The target was the effector-binding protein or domain of a transcription activator from Bacillota.

Target sequence: MLQEGAGIKRMPVLTVAYLNRKGPLDGLPAACRELYAWVKSRGYQVAGPPIGVYHSNPLDVPPQELLWEAQLPLKPGTPLSEPLNDGPGVKKVPAREVAYTFNRGAFTTVGAVMRALFAWIFANGYRLAGPAEEVYLNDLESTPIAEMETEVRFPIEKRVPRRS

Starting nanobody, numbered sequentially along the chain: QVQLVETGGGLVQAGGSLRLSCAASGSIPNIYLMGWFRQAPGKEREFVATIRLHNGSTYYADSVKGRFTISRDNGKNMVYLQMHSLKPEDTAIYYCAASWTLYKEIPEKYNYWGQGTQVTVSS

The predicted pose of the binder on its target:
């Protein structure tokens, strides 16, 4: 059930600072703090809200085994870099279509919203083209989890109809 | 990067109407709110109106409710502020602003700002 409905939009190429992490999602604010501090120390310029990327589905994997990525969009043209050890790097995310919806809450409700959005995607003739993303539209540090405003989205592509 | 350009300011008699326009360019899909703030001489910048871009929901300061209407044109990346029943206390520089957050009324949460357009309402 999608409270605010769903839509499709085309995201441009993004340059992001990123950190890959394993473990419970309550580590995401700390990962974002690390990203903000690292970006500031490099003199880079933030250009969008923080993003959590779920490489594992939180409904299917115990919290200690979750694989996820924190991202922080940066000004285009920021130098790319590979991570040093398990620290931050900078990469491009390609332009792509995404299906999106909005949610009040984070982490605790994202699995149910993901299931509802997936059903909507399939019903509209699309398939997933990448992992779920959660975009945090309030301050992660100062907003209670139940009050967080988020955009939940999936990269998508059109399904090719089967010929009969 | 988003750039915002306002037009439509001017001088109008009390009770009159004006329409402000804001043209946005750049990374528009990364923007969640577009709205208007104003600043009168010697006063702090104050919230006027904002629109949530994905669903068109509108939010207004109490002082302008029923007199001002914010709207948008999705095809042209334009946001408008239609002002009716203007009063001398509406005199201010009006700023278009855009945010990658959903904090509607807090100027510090808006990430991009236009240069402003003067509105003067004579008595």
């Amino acid at each position: 059930m999608l409270q605010e409905g769903a839509g499709i939009k085309r995201m441009p190429v993004l340059t992001v600072a990123y950190l890959n992490r394993k473990g419970p999602l309550d580590g995401l604010p700390a990962a974002c703090r690390e990203l903000y501090a690292w970006v500031k120390s490099r003199g880079y310029q933030v250009a969008g809200p923080p993003i959590g990327v779920y490489h594992s589905n939180p409904l299917d994997v115990p919290p200690q085994e979750l694989l996820w990525e924190a991202q922080l969009p940066l000004k285009p043209g920021t130098p790319l870099s590979e991570p040093l050890n398990d620290g931050p790097g900078v990469k491009k995310v390609p332009a792509r279509e995404v299906a999106y919806t909005f949610n009040r809450g984070a982490f605790t409700t994202v699995g149910a919203v993901m299931r509802a959005l997936f059903a909507w995607i399939f019903a509209n003739g699309y398939r997933l083209a990448g992992p779920a993303e959660e975009v945090y539209l309030n301050d992660l540090e100062s907003t209670p989890i139940a009050e967080m405003e988020t955009e939940v989205r999936f990269p998508i592509e059109k399904r090719v109809p089967r010929r009969s | 990067q988003v750039q915002l350009v306002e037009t439509g300011g001017g001088l109008v008699q009390a009770g009159g109407s004006l329409r402000l326009s804001c043209a946005a360019s750049g990374s528009i899909p990364n923007i969640y709110l577009m709205g208007w703030f104003r600043q009168a001489p010697g006063k702090e910048r104050e919230f006027v109106a904002t629109i949530r871009l994905h669903n068109g929901s509108t939010y207004y300061a109490d002082s302008v409710k029923g007199r001002f209407t914010i709207s948008r044109d999705n095809g042209k990346n334009m946001v408008y502020l239609q002002m009716h029943s203007l009063k001398p206390e509406d005199t201010a520089i009006y700023y278009c602003a855009a945010s990658w957050t959903l904090y509607k009324e807090i100027p510090e949460k808006y990430n991009y700002w236009g240069q402003g357009t003067q509105v003067t309402v004579s008595s």

All structures and binding outcomes described here were predicted by computation rather than measured.

The N55R/L102A/Y103F variant was predicted to bind more weakly than the starting sequence, which remained the parent. In CDR3, F103 still lay against target N138 and D139 but, lacking the tyrosine hydroxyl, lost the hydrogen bonds to target T143 and the D139 backbone. A102 preserved the leucine's contacts. In CDR2, R55 hydrogen-bonded to the backbone of target E4, a residue the asparagine had only grazed. Binder Y32 also left target E151 for E149. The lost hydrogen bonds may have outweighed the gains, although the mutations could not be judged separately.

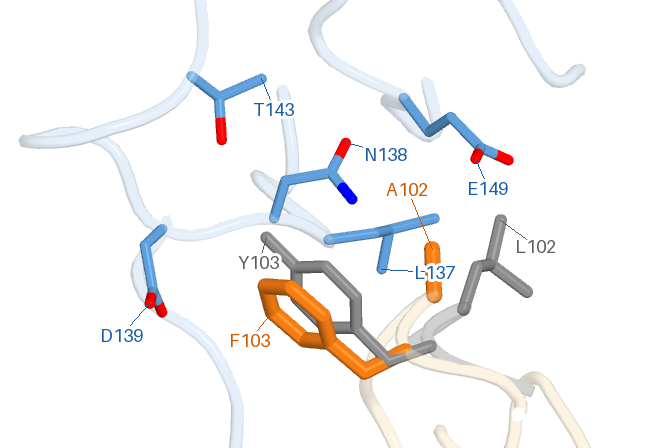
Y103F and L102A beside target L137, N138, D139, T143 and E149, with old side chains in gray, new ones in orange and target residues in blue. Only one of the repeated predictions is pictured each time, with dashes for its possible hydrogen bonds; some don't hold up in repeat predictions, and the text doesn't count them.

L102A alone appeared inconsequential for predicted binding and was not retained. Like leucine, alanine rested against target L137 and E149 and formed a backbone-to-backbone hydrogen bond with L137. Such a bond needs no particular side chain, which may explain the tolerance. The previous loss therefore more likely involved N55R or Y103F.

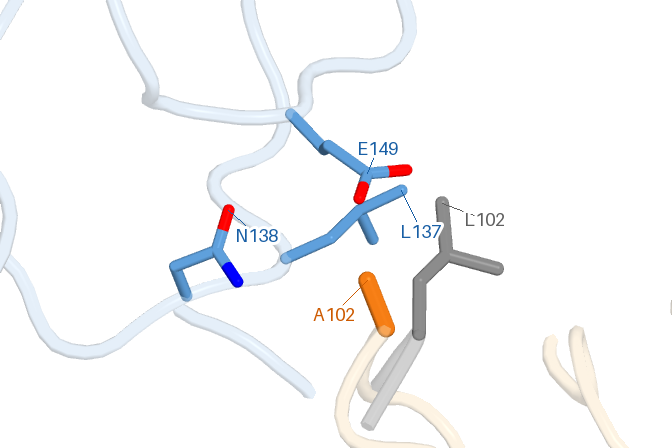
L102A beside target L137, N138 and E149.

With Y32N in CDR1, the binder was expected to bind less well, and the parent sequence was kept. The tyrosine had packed against target F102, L137 and E151 and hydrogen-bonded to E151, whereas asparagine only brushed F102 and L137. This patch probably suits a ring that covers nonpolar surface while carrying a hydroxyl out to the carboxylate.

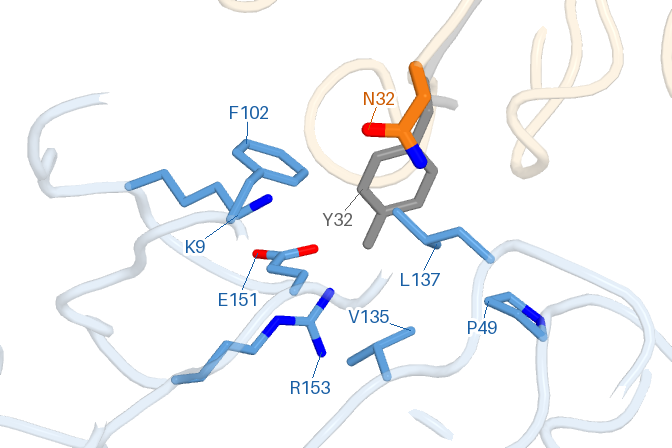
Y32N with surrounding target residues, including F102, L137 and E151.

The CDR3 variant W100L/K109N showed far weaker computed binding than the parent sequence and was discarded. W100 had lain across the target loop of V46, A47, G48 and P49, and K109 had formed a salt bridge with target D139. The variant could not be placed reliably on the target, so its contacts were unknown. Leucine lacks the broad face of an indole and asparagine lacks a charge, and either loss could have contributed.

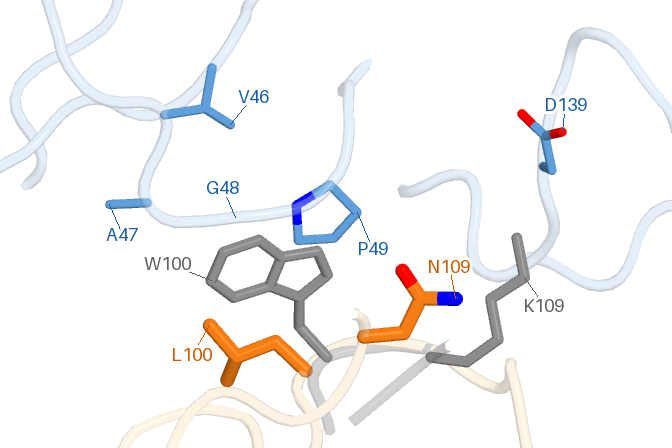
W100L and K109N with target V46, A47, G48, P49 and D139.

L102E/Y103L appeared highly detrimental to predicted binding and was also rejected. No dependable model of the complex emerged. Glutamate would have put a negative charge where L102 had met target L137 and the acidic E149, while leucine could not reproduce the hydrogen bonds of Y103. Repulsion and lost polar contacts were both plausible causes.

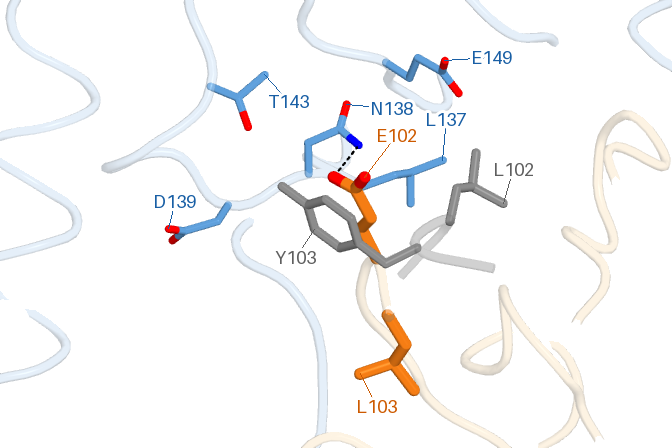
L102E and Y103L with target L137, N138, D139, T143 and E149.

With Y103G alone, the binder was modelled to bind worse, leaving the parent sequence unchanged. Glycine kept neither the tyrosine's packing against target N138 and D139 nor its hydrogen bonds. Binder K109 also lost its salt bridge to target D139, and binder R52 switched from target E4 to E149. The side chain at 103 thus seemed both to grip this target loop and to help position other contacts.

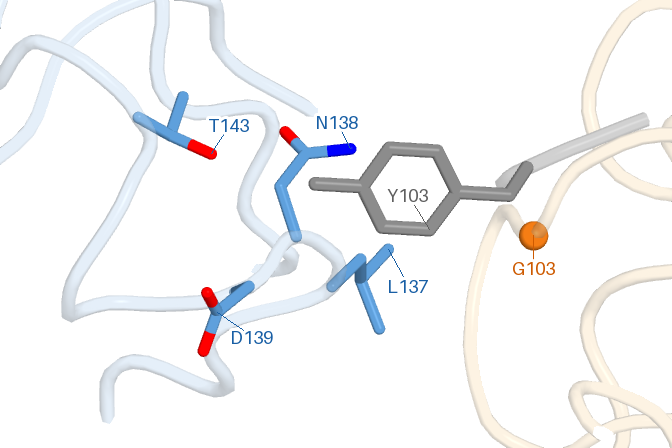
Y103G beside target L137, N138, D139 and T143.

The CDR2 variant H54L was predicted to bind on par with the parent sequence and was not carried forward. Histidine had hydrogen-bonded to target E4 and touched target F102. Leucine gave up that bond but lay against both target Y100 and F102, so added hydrophobic contact may have offset the polar loss.

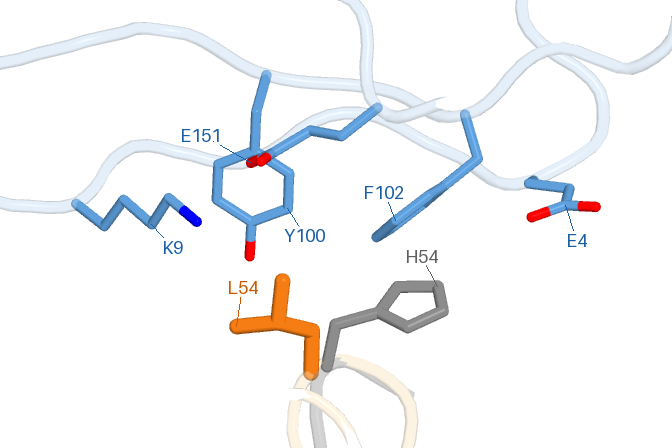
H54L with nearby target residues, including E4, Y100 and F102.

P29Y/H54F/K104R appeared beneficial to computed binding, and this variant became the parent sequence. In CDR1, proline had only skimmed target K9 through P12, whereas Y29 settled against target M11, P12 and L14. F54 exchanged the histidine's hydrogen bond for packing against target E4 and Y100, while still meeting F102. Binder N30 gained a hydrogen bond to the backbone of target A47. In CDR3, neither lysine nor arginine at 104 made a lasting contact. Better coverage of nonpolar surface by the new rings was a likely explanation, although no mutation was isolated.

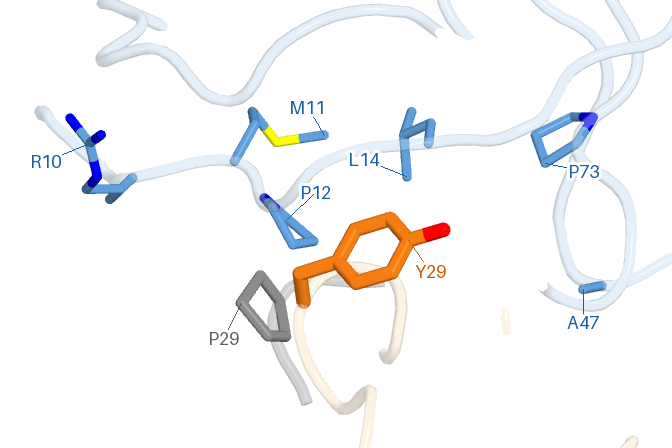
P29Y with nearby target residues, including M11, P12 and L14.

With L102Q/Y112G in CDR3, the binder was expected to bind worse than the new parent sequence, and neither mutation was kept. Q102 retained the backbone bond to target L137 and the packing against L137 and E149. G112 lost only the tyrosine's marginal contact with target A47. These small differences did not explain the result.

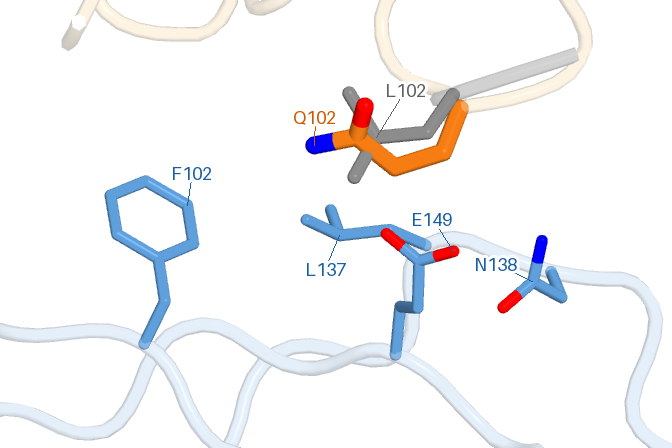
L102Q beside target F102, L137, N138 and E149.

The F54L/Y103L variant showed weaker predicted binding and was set aside. L54 still met target Y100 and F102 but no longer reached E4. L103 made only glancing contact with target L137 through D139, without the tyrosine's hydrogen bonds. The loss was consistent with a need for a polar group at 103, though F54L could have shared responsibility.

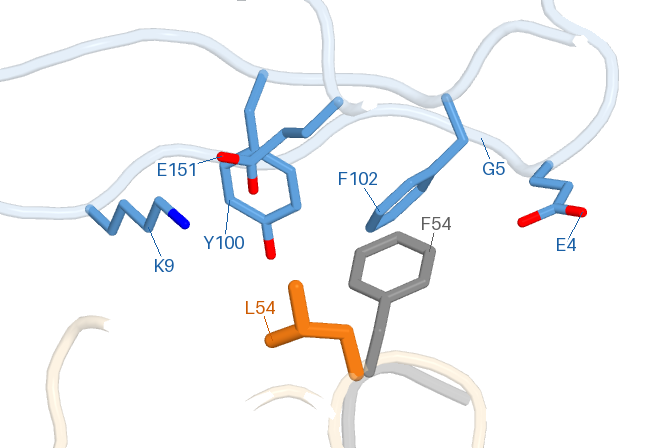
F54L with nearby target residues, including E4, Y100 and F102.

Y29I/R52G appeared detrimental to modelled binding and was not adopted. I29 covered target M11 and P12 but fell short of L14. Glycine at 52, in CDR2, removed the salt bridge to target E4, and binder F54 shifted from E4 to target K9. Either the shorter reach or the missing charge could have mattered, and new packing of binder N30 against target G48 and P49 evidently did not compensate.

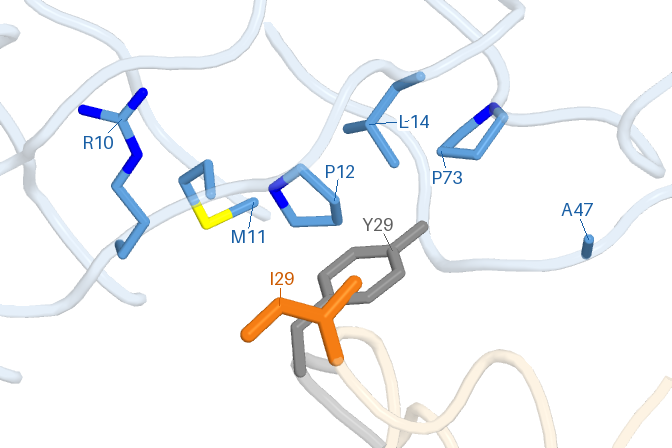
Y29I with nearby target residues, including M11, P12 and L14.

With R52K alone, the binder was predicted to bind worse, so arginine stayed. Lysine paired with target E149 instead of E4, and binder F54 lost contact with target Y100. Positive charge alone therefore seemed insufficient. The longer reach and broad guanidinium group of arginine probably suited the pairing with E4.

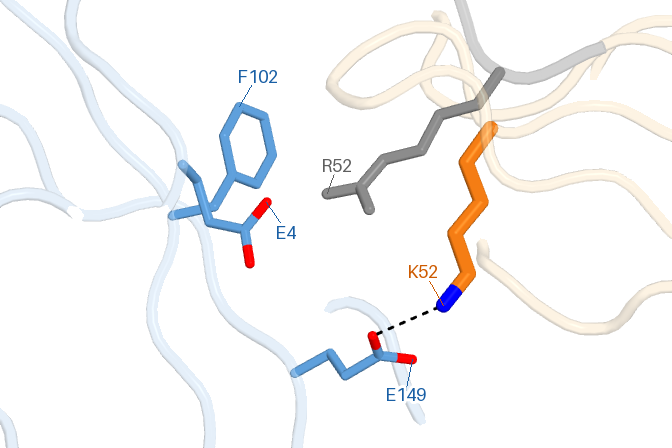
R52K beside target E4, F102 and E149.

The T58P/Y103E variant showed stronger computed binding and became the parent sequence. E103 kept contact with target N138 and a hydrogen bond to the D139 backbone, although the bond to T143 was lost. Position 58, in CDR2, had no stable target contact before or after. Elsewhere, binder R52 gained packing against target F102, and binder R104 formed a salt bridge with target E149. Glutamate may have preserved the essential polar contact, and proline may have stiffened the binder, but their contributions were not separated.

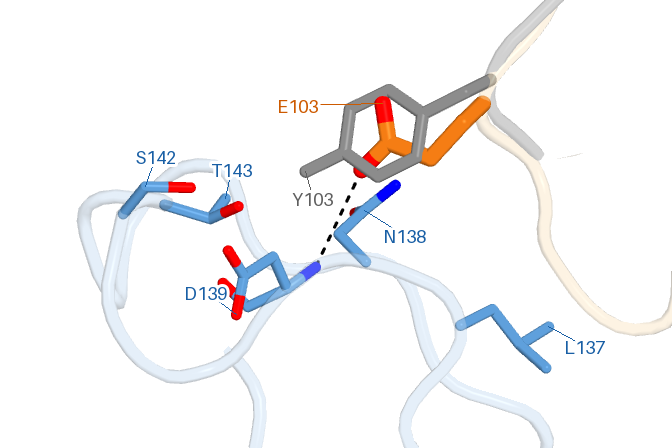
Y103E beside target L137, N138, D139, S142 and T143.

E105R, in CDR3, appeared beneficial to predicted binding and was added to the parent sequence. Neither side chain engaged the target consistently, so direct contacts did not explain the gain. One possibility was that reversing the charge suited a loop lying near acidic target residues such as D139 and E149.

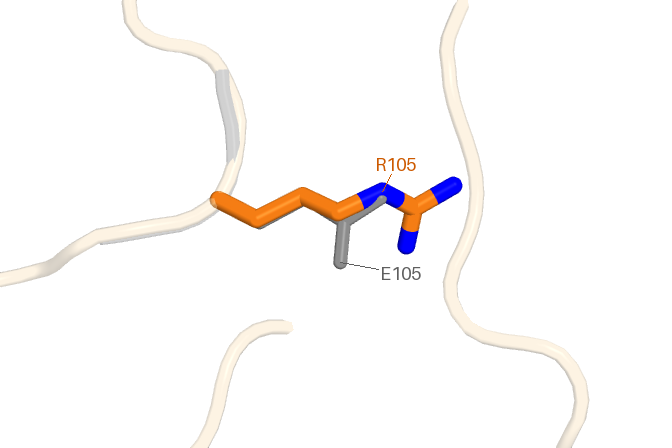
E105R, with no target residue close enough to be drawn.

With R52S/T101I/Y112L, the binder was expected to bind far worse, and the variant was rejected. Its position on the target could not be established. R52 had paired with target E4 and leaned on target F102, whereas T101 and Y112 in CDR3 had scarcely reached target L137 and A47, respectively. Loss of the arginine was a reasonable suspect given R52K, but the other mutations may have added to the damage.

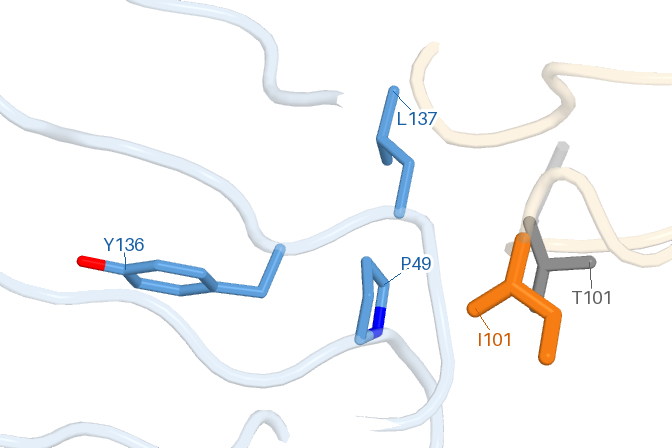
T101I beside target P49, Y136 and L137.

The Y29F/T101F/E103R variant was predicted to bind far more weakly than the parent sequence and was discarded. F29 kept the tyrosine's contacts, and F101 gained packing against target P49, P50, L137 and N138. R103, however, abandoned target N138 and D139 for the E147 backbone and a salt bridge with E149, coming close to the positive charge of the target's own R104. Binder R52 moved from target E4 and F102 to E149, and binder F54 lost target Y100. The new contacts probably came at the expense of a better overall arrangement.

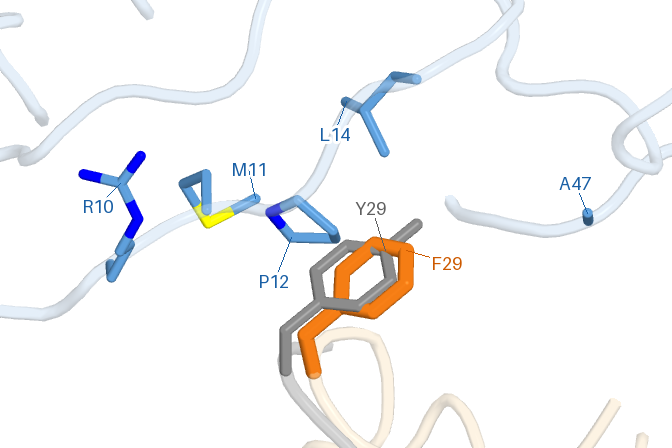
Y29F beside target R10, M11, P12, L14 and A47.

The best design overall carried P29Y/H54F/T58P/Y103E/K104R/E105R. It had a confidently modelled interface and was predicted to bind far better than the starting nanobody.

Final sequence: QVQLVETGGGLVQAGGSLRLSCAASGSIYNIYLMGWFRQAPGKEREFVATIRLFNGSPYYADSVKGRFTISRDNGKNMVYLQMHSLKPEDTAIYYCAASWTLERRIPEKYNYWGQGTQVTVSS

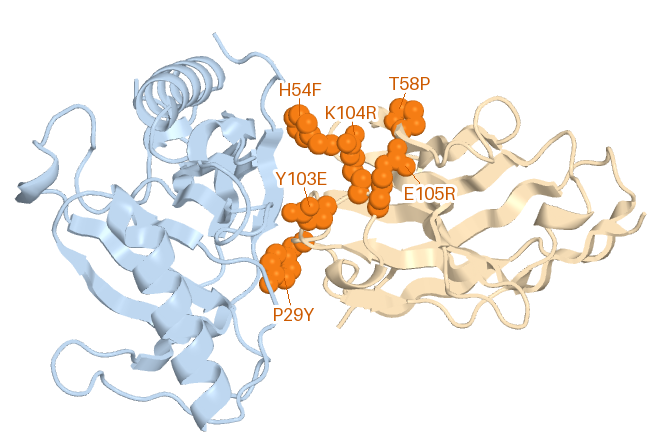
The final complex, with the target in pale blue, the binder in pale orange and side chains that differ from the start as orange spheres.

For this target, the predictions favored aromatic side chains over the nonpolar patches: binder Y29 on target M11, P12 and L14; binder Y32 on target F102 and L137, with a hydrogen bond to E151; binder F54 on target Y100 and F102; and binder W100 on target V46 through P49. Of these residues, only Y32 was tested by a single mutation. The favored polar contacts came from arginine at binder position 52, paired with target E4, and from tyrosine or glutamate at 103, hydrogen-bonded to the target D139 backbone. Binder position 102 held target L137 through its backbone and tolerated alanine, while position 105 did better with arginine than glutamate despite making no stable contact.

The predictions disfavored shrinking binder Y32, replacing R52 even with lysine, and giving up the hydrogen bond from position 103 to target D139. They also argued against losing binder W100 and K109 together. Every variant in which binder residue 52 left target E4 for E149 fared worse, suggesting that a new contact must be weighed against the one it displaces.